Substitutions in a minibinder designed against the FtsQ POTRA domain

The starting design was a 92-residue minibinder, modelled with its third strand paired alongside a strand of the target, the POTRA domain of the cell division protein FtsQ from Koribacter versatilis. All structures and outcomes described here reflect a computational model's view of the interface, and none was measured in a laboratory.

Target sequence: ESSDSIEVGGNEHMSRGEITRVFGGDISRNIFAVPLDERKKQVEELPWVESATVMRILPDRIRVQVTER

Starting design: GALVPLRGAEAALRDAVRRAARLAGRPDVRVRLRVYLYAEDDDEISDAEFMRRAVALYRKLRRYVDRTGANIIPEAYLNSDGRVDPELRARQ

Modelled complex:
């Protein structure tokens, strides 16, 4: 329910939860209202993240792909 | 996942659905069909226009899937700026 609308990939050492907490305020929001550029920066601030890509998945999900350090 | 430019997308979507339907015809239960929609470098479209076209193409993709009767879940992936993610392009 809460975080299953967010797909996470590339997290070999990080937990899914560490990444999805960045989107905690976005649960149940219109995916076009989620500020993807801002969320990308927030994910990239996590210690184990080298880079991140954030995408919309029509009709109602978000994809976060990370490259770990 | 198939990279599908907005220009000429219908043929590419039909081809992608055809391929997915062949996979779904096996004992496997369900096929996720992932397409990455993007605007080509020479397209001058706004983010809003990109999103509108992407939604329209997604609706066509769903119709193509429905016509097959196969167990396919269509998903359209959109970068925020409508351009292909360099990481995804490198994988192609």

Binder A76 and L78 formed backbone hydrogen bonds with target L58 and R56, respectively. Between them, binder Y77 lay against target M55, I57 and R63 and hydrogen-bonded to E7, while binder E75 touched target I57 and formed a salt bridge with R61. From the binder's second helix, M51 and V55 met target F32, and Y58 covered target L58 and P59. In the following loop, binder S80 reached target L36 and D37, and binder D85 hydrogen-bonded to target T53. Each mutant was compared with its parent, the best design up to that point.

Our calculations indicated that E87R was roughly neutral toward complex formation. Neither residue at this position in the binder's third helix made a lasting contact with the target, which may explain why the charge reversal was tolerated. The parent was kept.

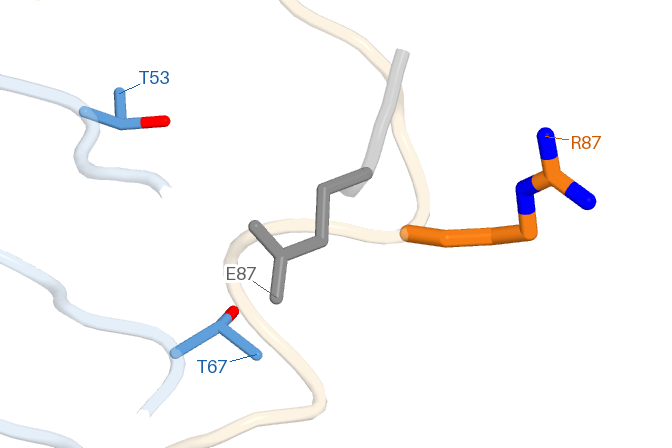
E87R near target T53 and T67, with the old side chain in gray, the new one in orange and target residues in blue. Throughout, dashed lines are the polar contacts of just the one model drawn; the text follows the consensus of the predictions, so the two can differ.

With E75Y/L78D, the target was predicted to be held more weakly. Binder E75 had paired with target R61, and L78 had rested against target L58, but the mutant could not be placed reliably. Losing the salt bridge or putting a carboxylate beside a leucine could each have been costly. The pair was discarded.

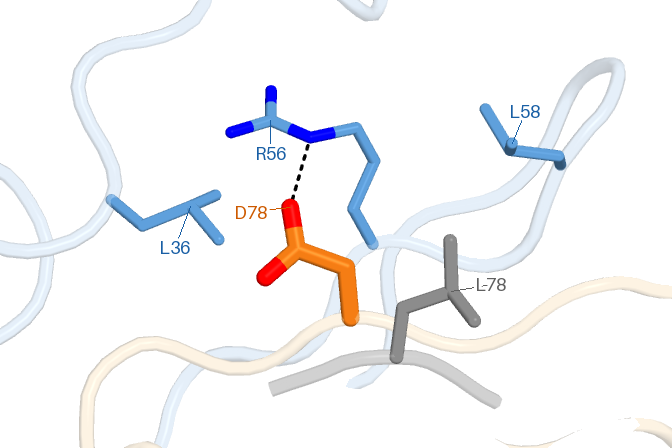
L78D with target L36, R56 and L58.

The modelled interaction with the target was essentially unaffected by D85G. Glycine gave up the loop's hydrogen bond to target T53, suggesting that this bond contributed little. D85 nevertheless stayed, as the mutant offered no gain.

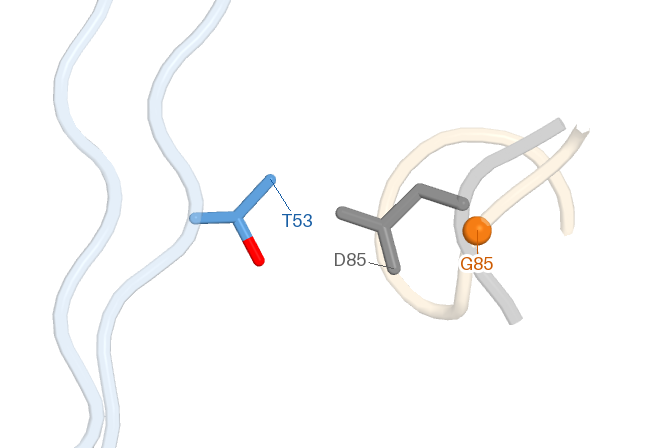
D85G with target T53.

Versus the parent, E75P/D85Q was probably the weaker binder. No dependable binding mode emerged to replace the contacts of binder E75 with target I57 and R61, or of D85 with target T53. Since glycine had been tolerated at 85, suspicion fell on the proline, which lacks an amide hydrogen and fits strands poorly, although it was not tested alone. Neither substitution was retained.

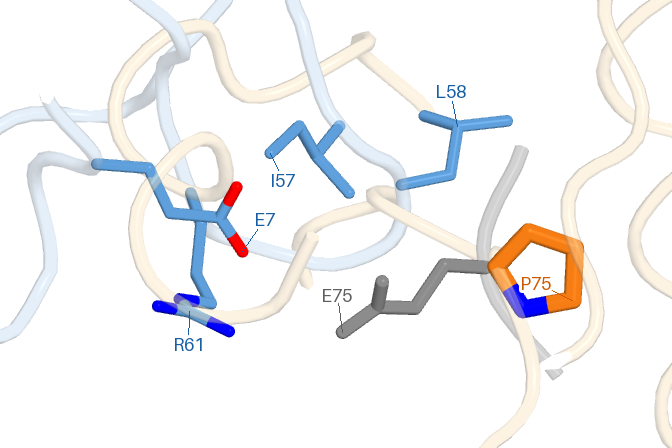
E75P, with the variant superimposed on the earlier design's pose, beside target E7, I57, L58 and R61.

It appeared that E75Q/Y77M left the predicted affinity higher. Binder Q75 still touched target I57 without the salt bridge to R61, and M77 kept the contacts with target M55 and I57 while giving up those of tyrosine with E7 and R63. Binder S80 gained a backbone hydrogen bond to target V54, and binder R32 no longer sat near the like-charged target R61. A flexible, nonpolar methionine may have let the strands pair further, but the two substitutions were not separated. This mutant became the parent.

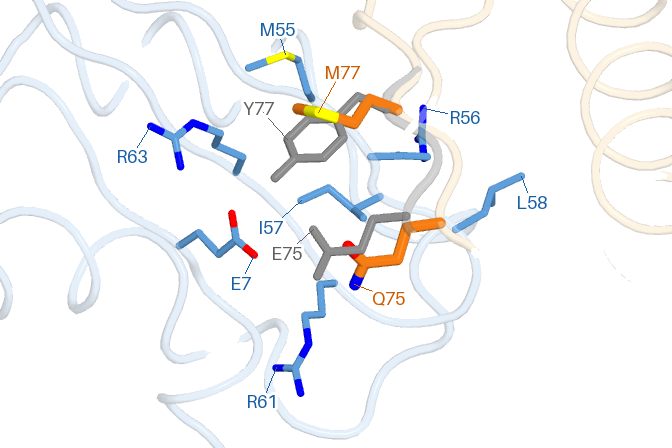
Y77M and E75Q with target E7, M55, R56, I57, L58, R61 and R63.

After Y58M, the computed affinity was lower. The binder's tyrosine had covered target L58 and P59, and with methionine the complex could not be modelled with confidence. Aromatic rings stack well against proline, and a flexible chain may have been a poor replacement. Y58 was kept.

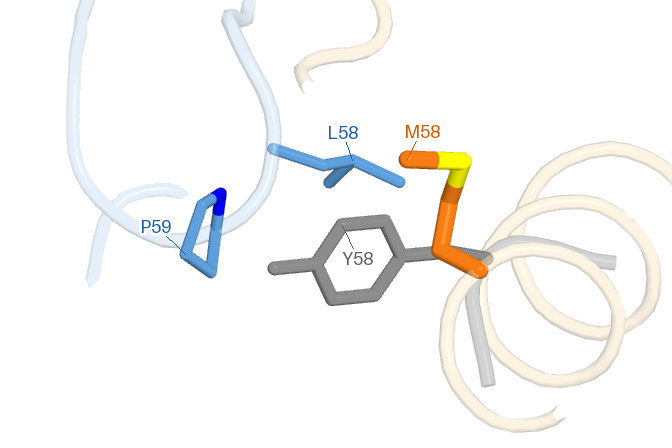
Binder Y58M with target L58 and P59.

The calculations indicated that Y58L disfavored complex formation. Again the ring that had faced target L58 and P59 was gone, and the binding mode was uncertain. Together with the methionine result, this suggested that hydrophobicity alone was insufficient here. The parent was unchanged.

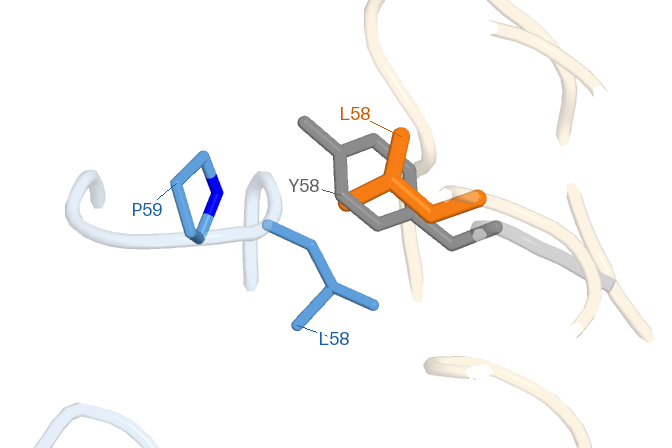
Binder Y58L with target L58 and P59.

With A76R, the target was expected to be held far more weakly. The binder's alanine had sat against target L58 while their backbones hydrogen-bonded, and the mutant yielded no trustworthy placement. A long, charged side chain probably could not be accommodated where the strands met. A76 was kept.

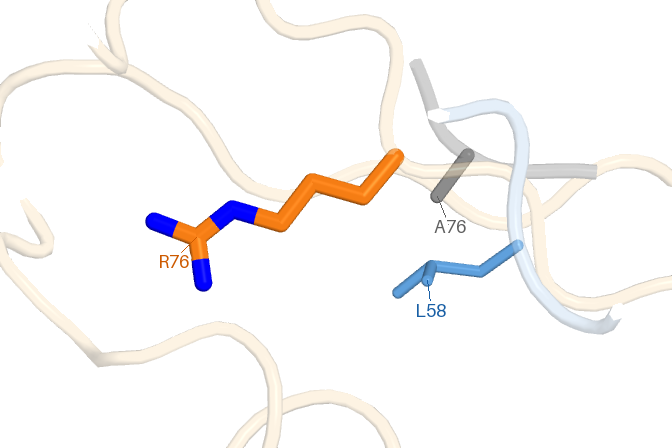
A76R with target L58.

The predicted interaction benefited from V55A/S80W. Binder A55 still touched target F32. W80 preserved the backbone bond to target V54 and lay across L36, D37 and K40, where the parent's serine had rested only on L36. The broad indole plausibly covered more of this target helix, including the aliphatic part of the lysine, though the smaller residue at 55 may also have helped. Both were carried forward, despite binder R34 now approaching the like-charged target R61.

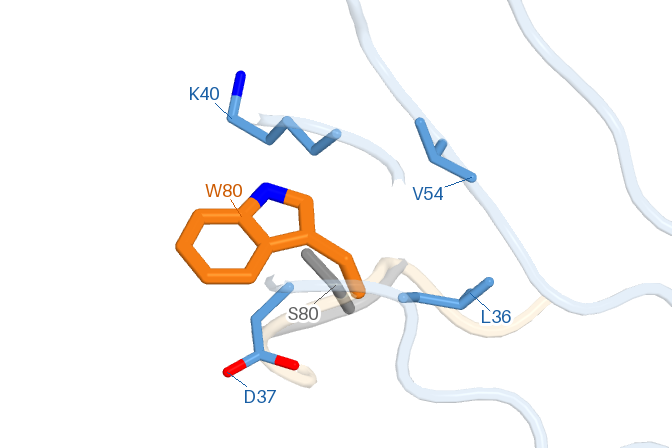
S80W with target L36, D37, K40 and V54.

Versus that parent, A11P was probably the stronger binder. Neither alanine nor proline at this site in the binder's first helix engaged the target, so the contacts did not explain the gain. The proline was carried forward.

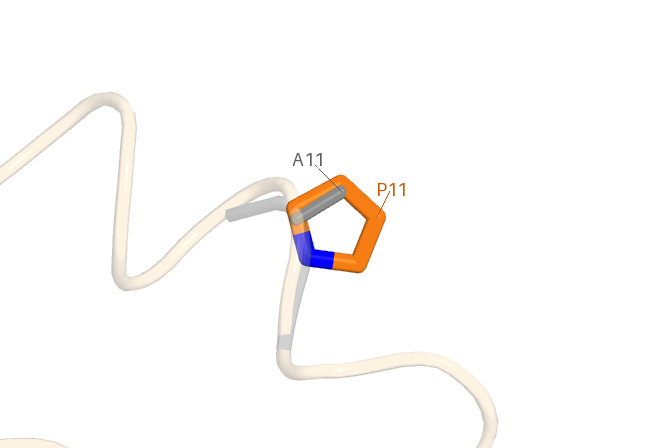
A11P, with no target residue close enough to be drawn.

It seemed that W80M/R91Y left the modelled affinity lower. Binder M80 only grazed target R56, losing the contacts with L36, D37 and K40 and the backbone bond to V54. In the third helix, Y91 leaned on and hydrogen-bonded to target R63, whereas R91 had made no persistent contact, and binder R34 reached target I57. These additions may have been too little to offset losing the tryptophan, although Y91 could itself have been unfavorable. The pair was discarded.

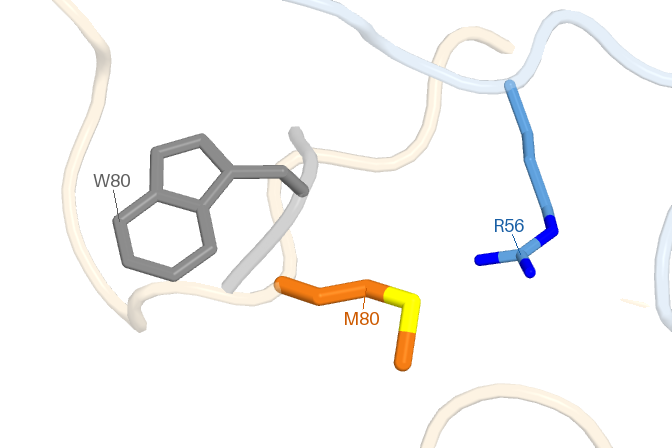
W80M, with the old binder superimposed on the new pose, beside target R56.

After A76M/R91Y, the predicted affinity was lower. Binder M76 retained the backbone bond and side-chain contact with target L58. Y91 lay against target M55 and R63 and hydrogen-bonded to R63 and Q65, and binder R34 again touched target I57. Added contacts therefore did not guarantee a better result. Crowding at 76 was one possible cause and Y91 another, and neither substitution was kept.

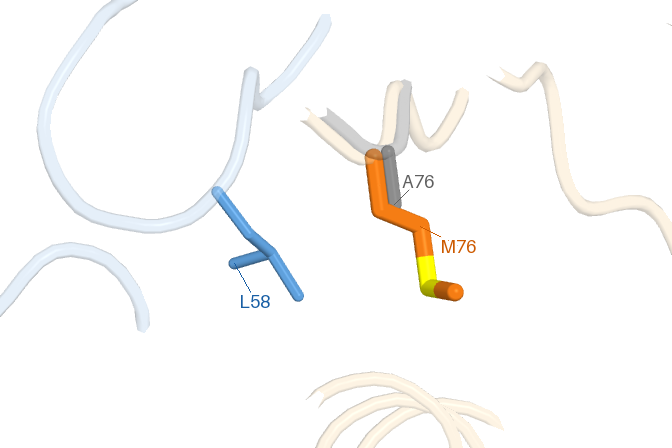
A76M with target L58.

Our calculations indicated that R32L/M77P strongly disfavored complex formation. Binder R32 had no lasting target contact in the parent, whereas M77 lay against target M55, I57 and, by this stage, R63. The mutant's position was unresolved. Proline in the middle of the pairing strand was the likelier cause, since it would both remove that packing and distort the backbone. The parent was retained.

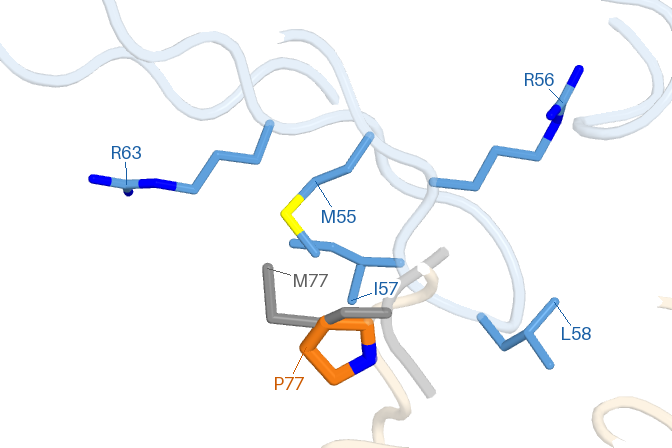
M77P with target M55, R56, I57, L58 and R63.

With M77Y/L78F, the target was predicted to be held much more weakly. Binder M77 had faced target M55, I57 and R63, and L78 had fitted against target R56 and L58, but no reliable complex was obtained with the two aromatics. Tyrosine at 77 had been accommodated in the starting design, which pointed toward the bulk of F78 or the combination. Both were dropped.

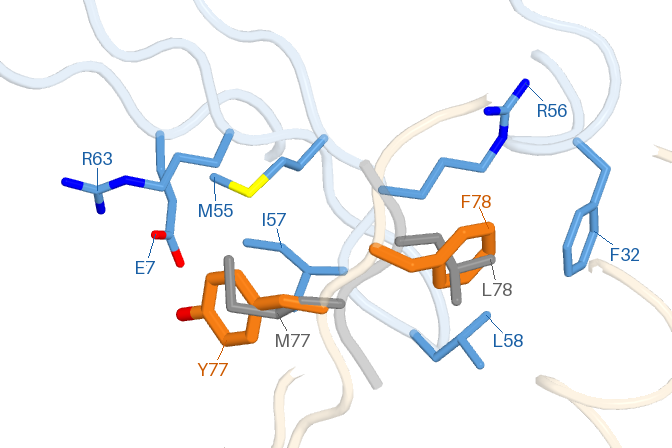
L78F and M77Y with target E7, F32, M55, R56, I57, L58 and R63.

The computed interaction suffered greatly with R34I/A76I. In the parent, binder R34 on the second strand formed a salt bridge with target E7, despite lying near R61, and A76 adjoined target L58. The mutant had no well-defined binding mode. Loss of the salt bridge and a branched side chain at 76 were both plausible causes. The parent was kept.

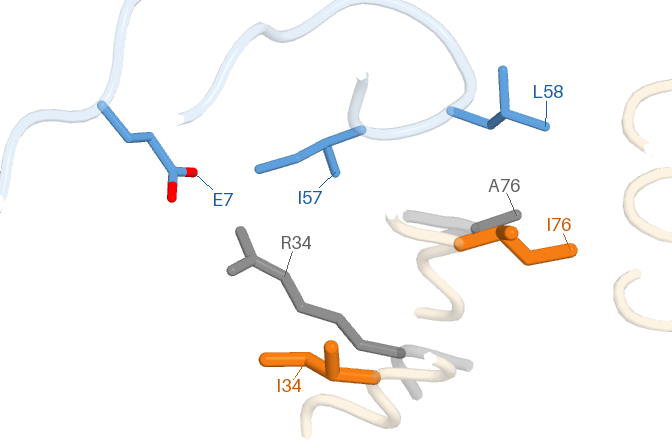
A76I and R34I with target E7, I57 and L58.

Versus the parent, L23R was probably the weaker binder. This position in the binder's first helix lay away from the target with either residue. Binder R34 gained a contact with target I57, but that did not account for the decline. The mutant was set aside.

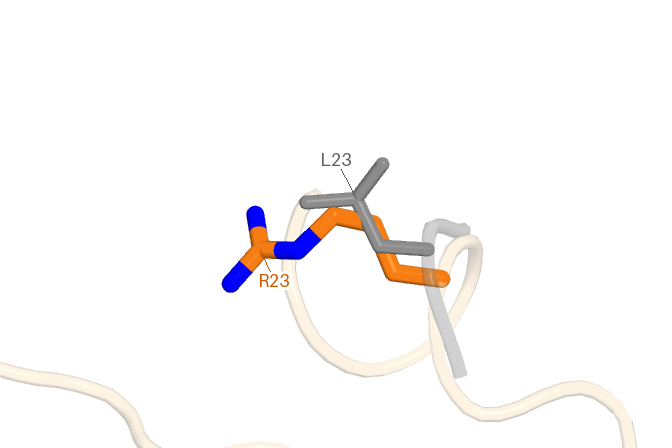
L23R, with no target residue near enough to be shown.

It appeared that L23R/D43E left the predicted affinity higher. Neither R23 nor the binder loop residue at 43, before or after substitution, made a steady target contact. Because L23R alone had been unfavorable, D43E made the difference in this background, although it was never examined without R23 and the contacts offered no mechanism. This mutant became the parent.

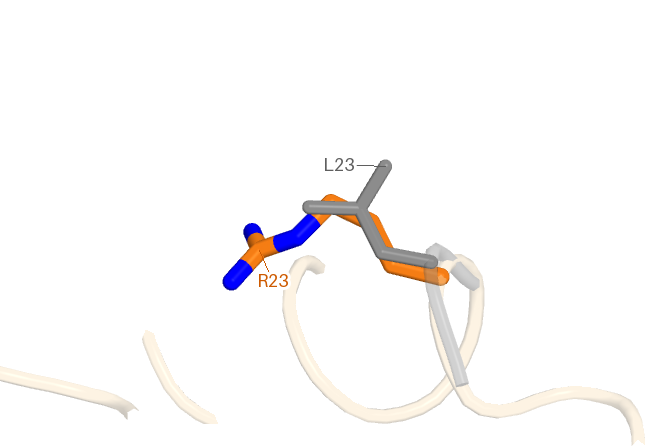
L23R, with no target residue within drawing range.

After Y58F/A76F, the computed affinity was much lower. Binder F58 still covered target L58 and P59, and F76 kept its backbone bond and contact with target L58. Elsewhere, binder M51 touched target R56, binder R34 approached the like-charged target R63, and binder D85 lost its bond to target T53. Crowding by F76 would fit the other results at that position, but loss of the tyrosine hydroxyl could not be excluded. The pair was discarded.

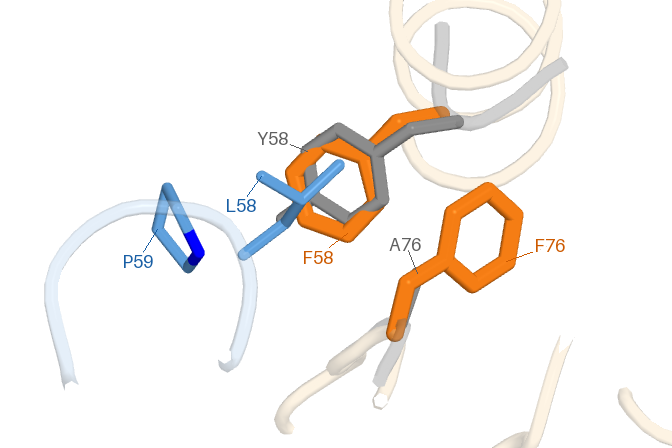
A76F and Y58F with target L58 and P59.

The best design overall was thus the L23R/D43E mutant, which carried A11P/L23R/D43E/V55A/E75Q/Y77M/S80W relative to the start. It was predicted to bind far better than the starting design, and its interface was modelled with confidence.

Final design: GALVPLRGAEPALRDAVRRAARRAGRPDVRVRLRVYLYAEDDEEISDAEFMRRAAALYRKLRRYVDRTGANIIPQAMLNWDGRVDPELRARQ

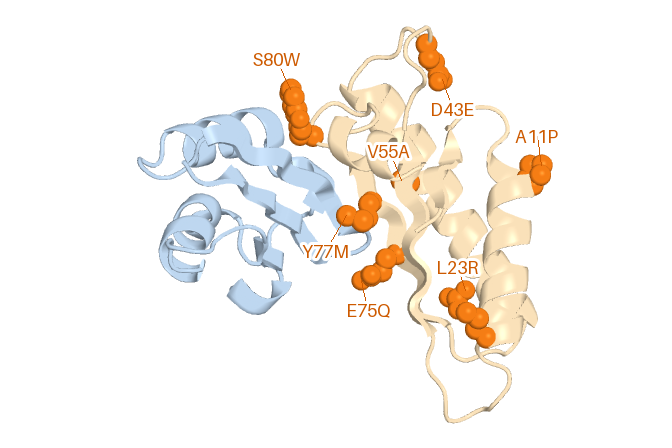
The final complex, with the target in pale blue, the binder in pale orange and side chains that differ from the start as orange spheres.

Overall, the predictions favored a binder strand and adjoining loop that paired through the backbones of residues 76, 78 and 80 with target L58, R56 and V54. The preferred side chains were a small alanine at 76, leucine at 78 against target F32, R56 and L58, and tyrosine at 58 over target L58 and P59. Neutral glutamine at 75 with flexible methionine at 77 suited the surface around target M55 and I57, and a broad tryptophan at 80, introduced with alanine at 55, suited the helix bearing target L36, D37 and K40. Binder M51 and A55 against target F32, Y36 against target M55, and the salt bridge from R34 to target E7 completed the core, whereas the bond from D85 to target T53 appeared dispensable.

The predictions disfavored every mutant with a larger residue at 76, a proline in the pairing strand, aspartate or phenylalanine at 78, or a replacement for Y58 or W80. Of these changes, only A76R, Y58M and Y58L were tested alone, so the evidence was most direct for keeping position 76 free of a long, charged side chain and keeping an aromatic ring over target P59.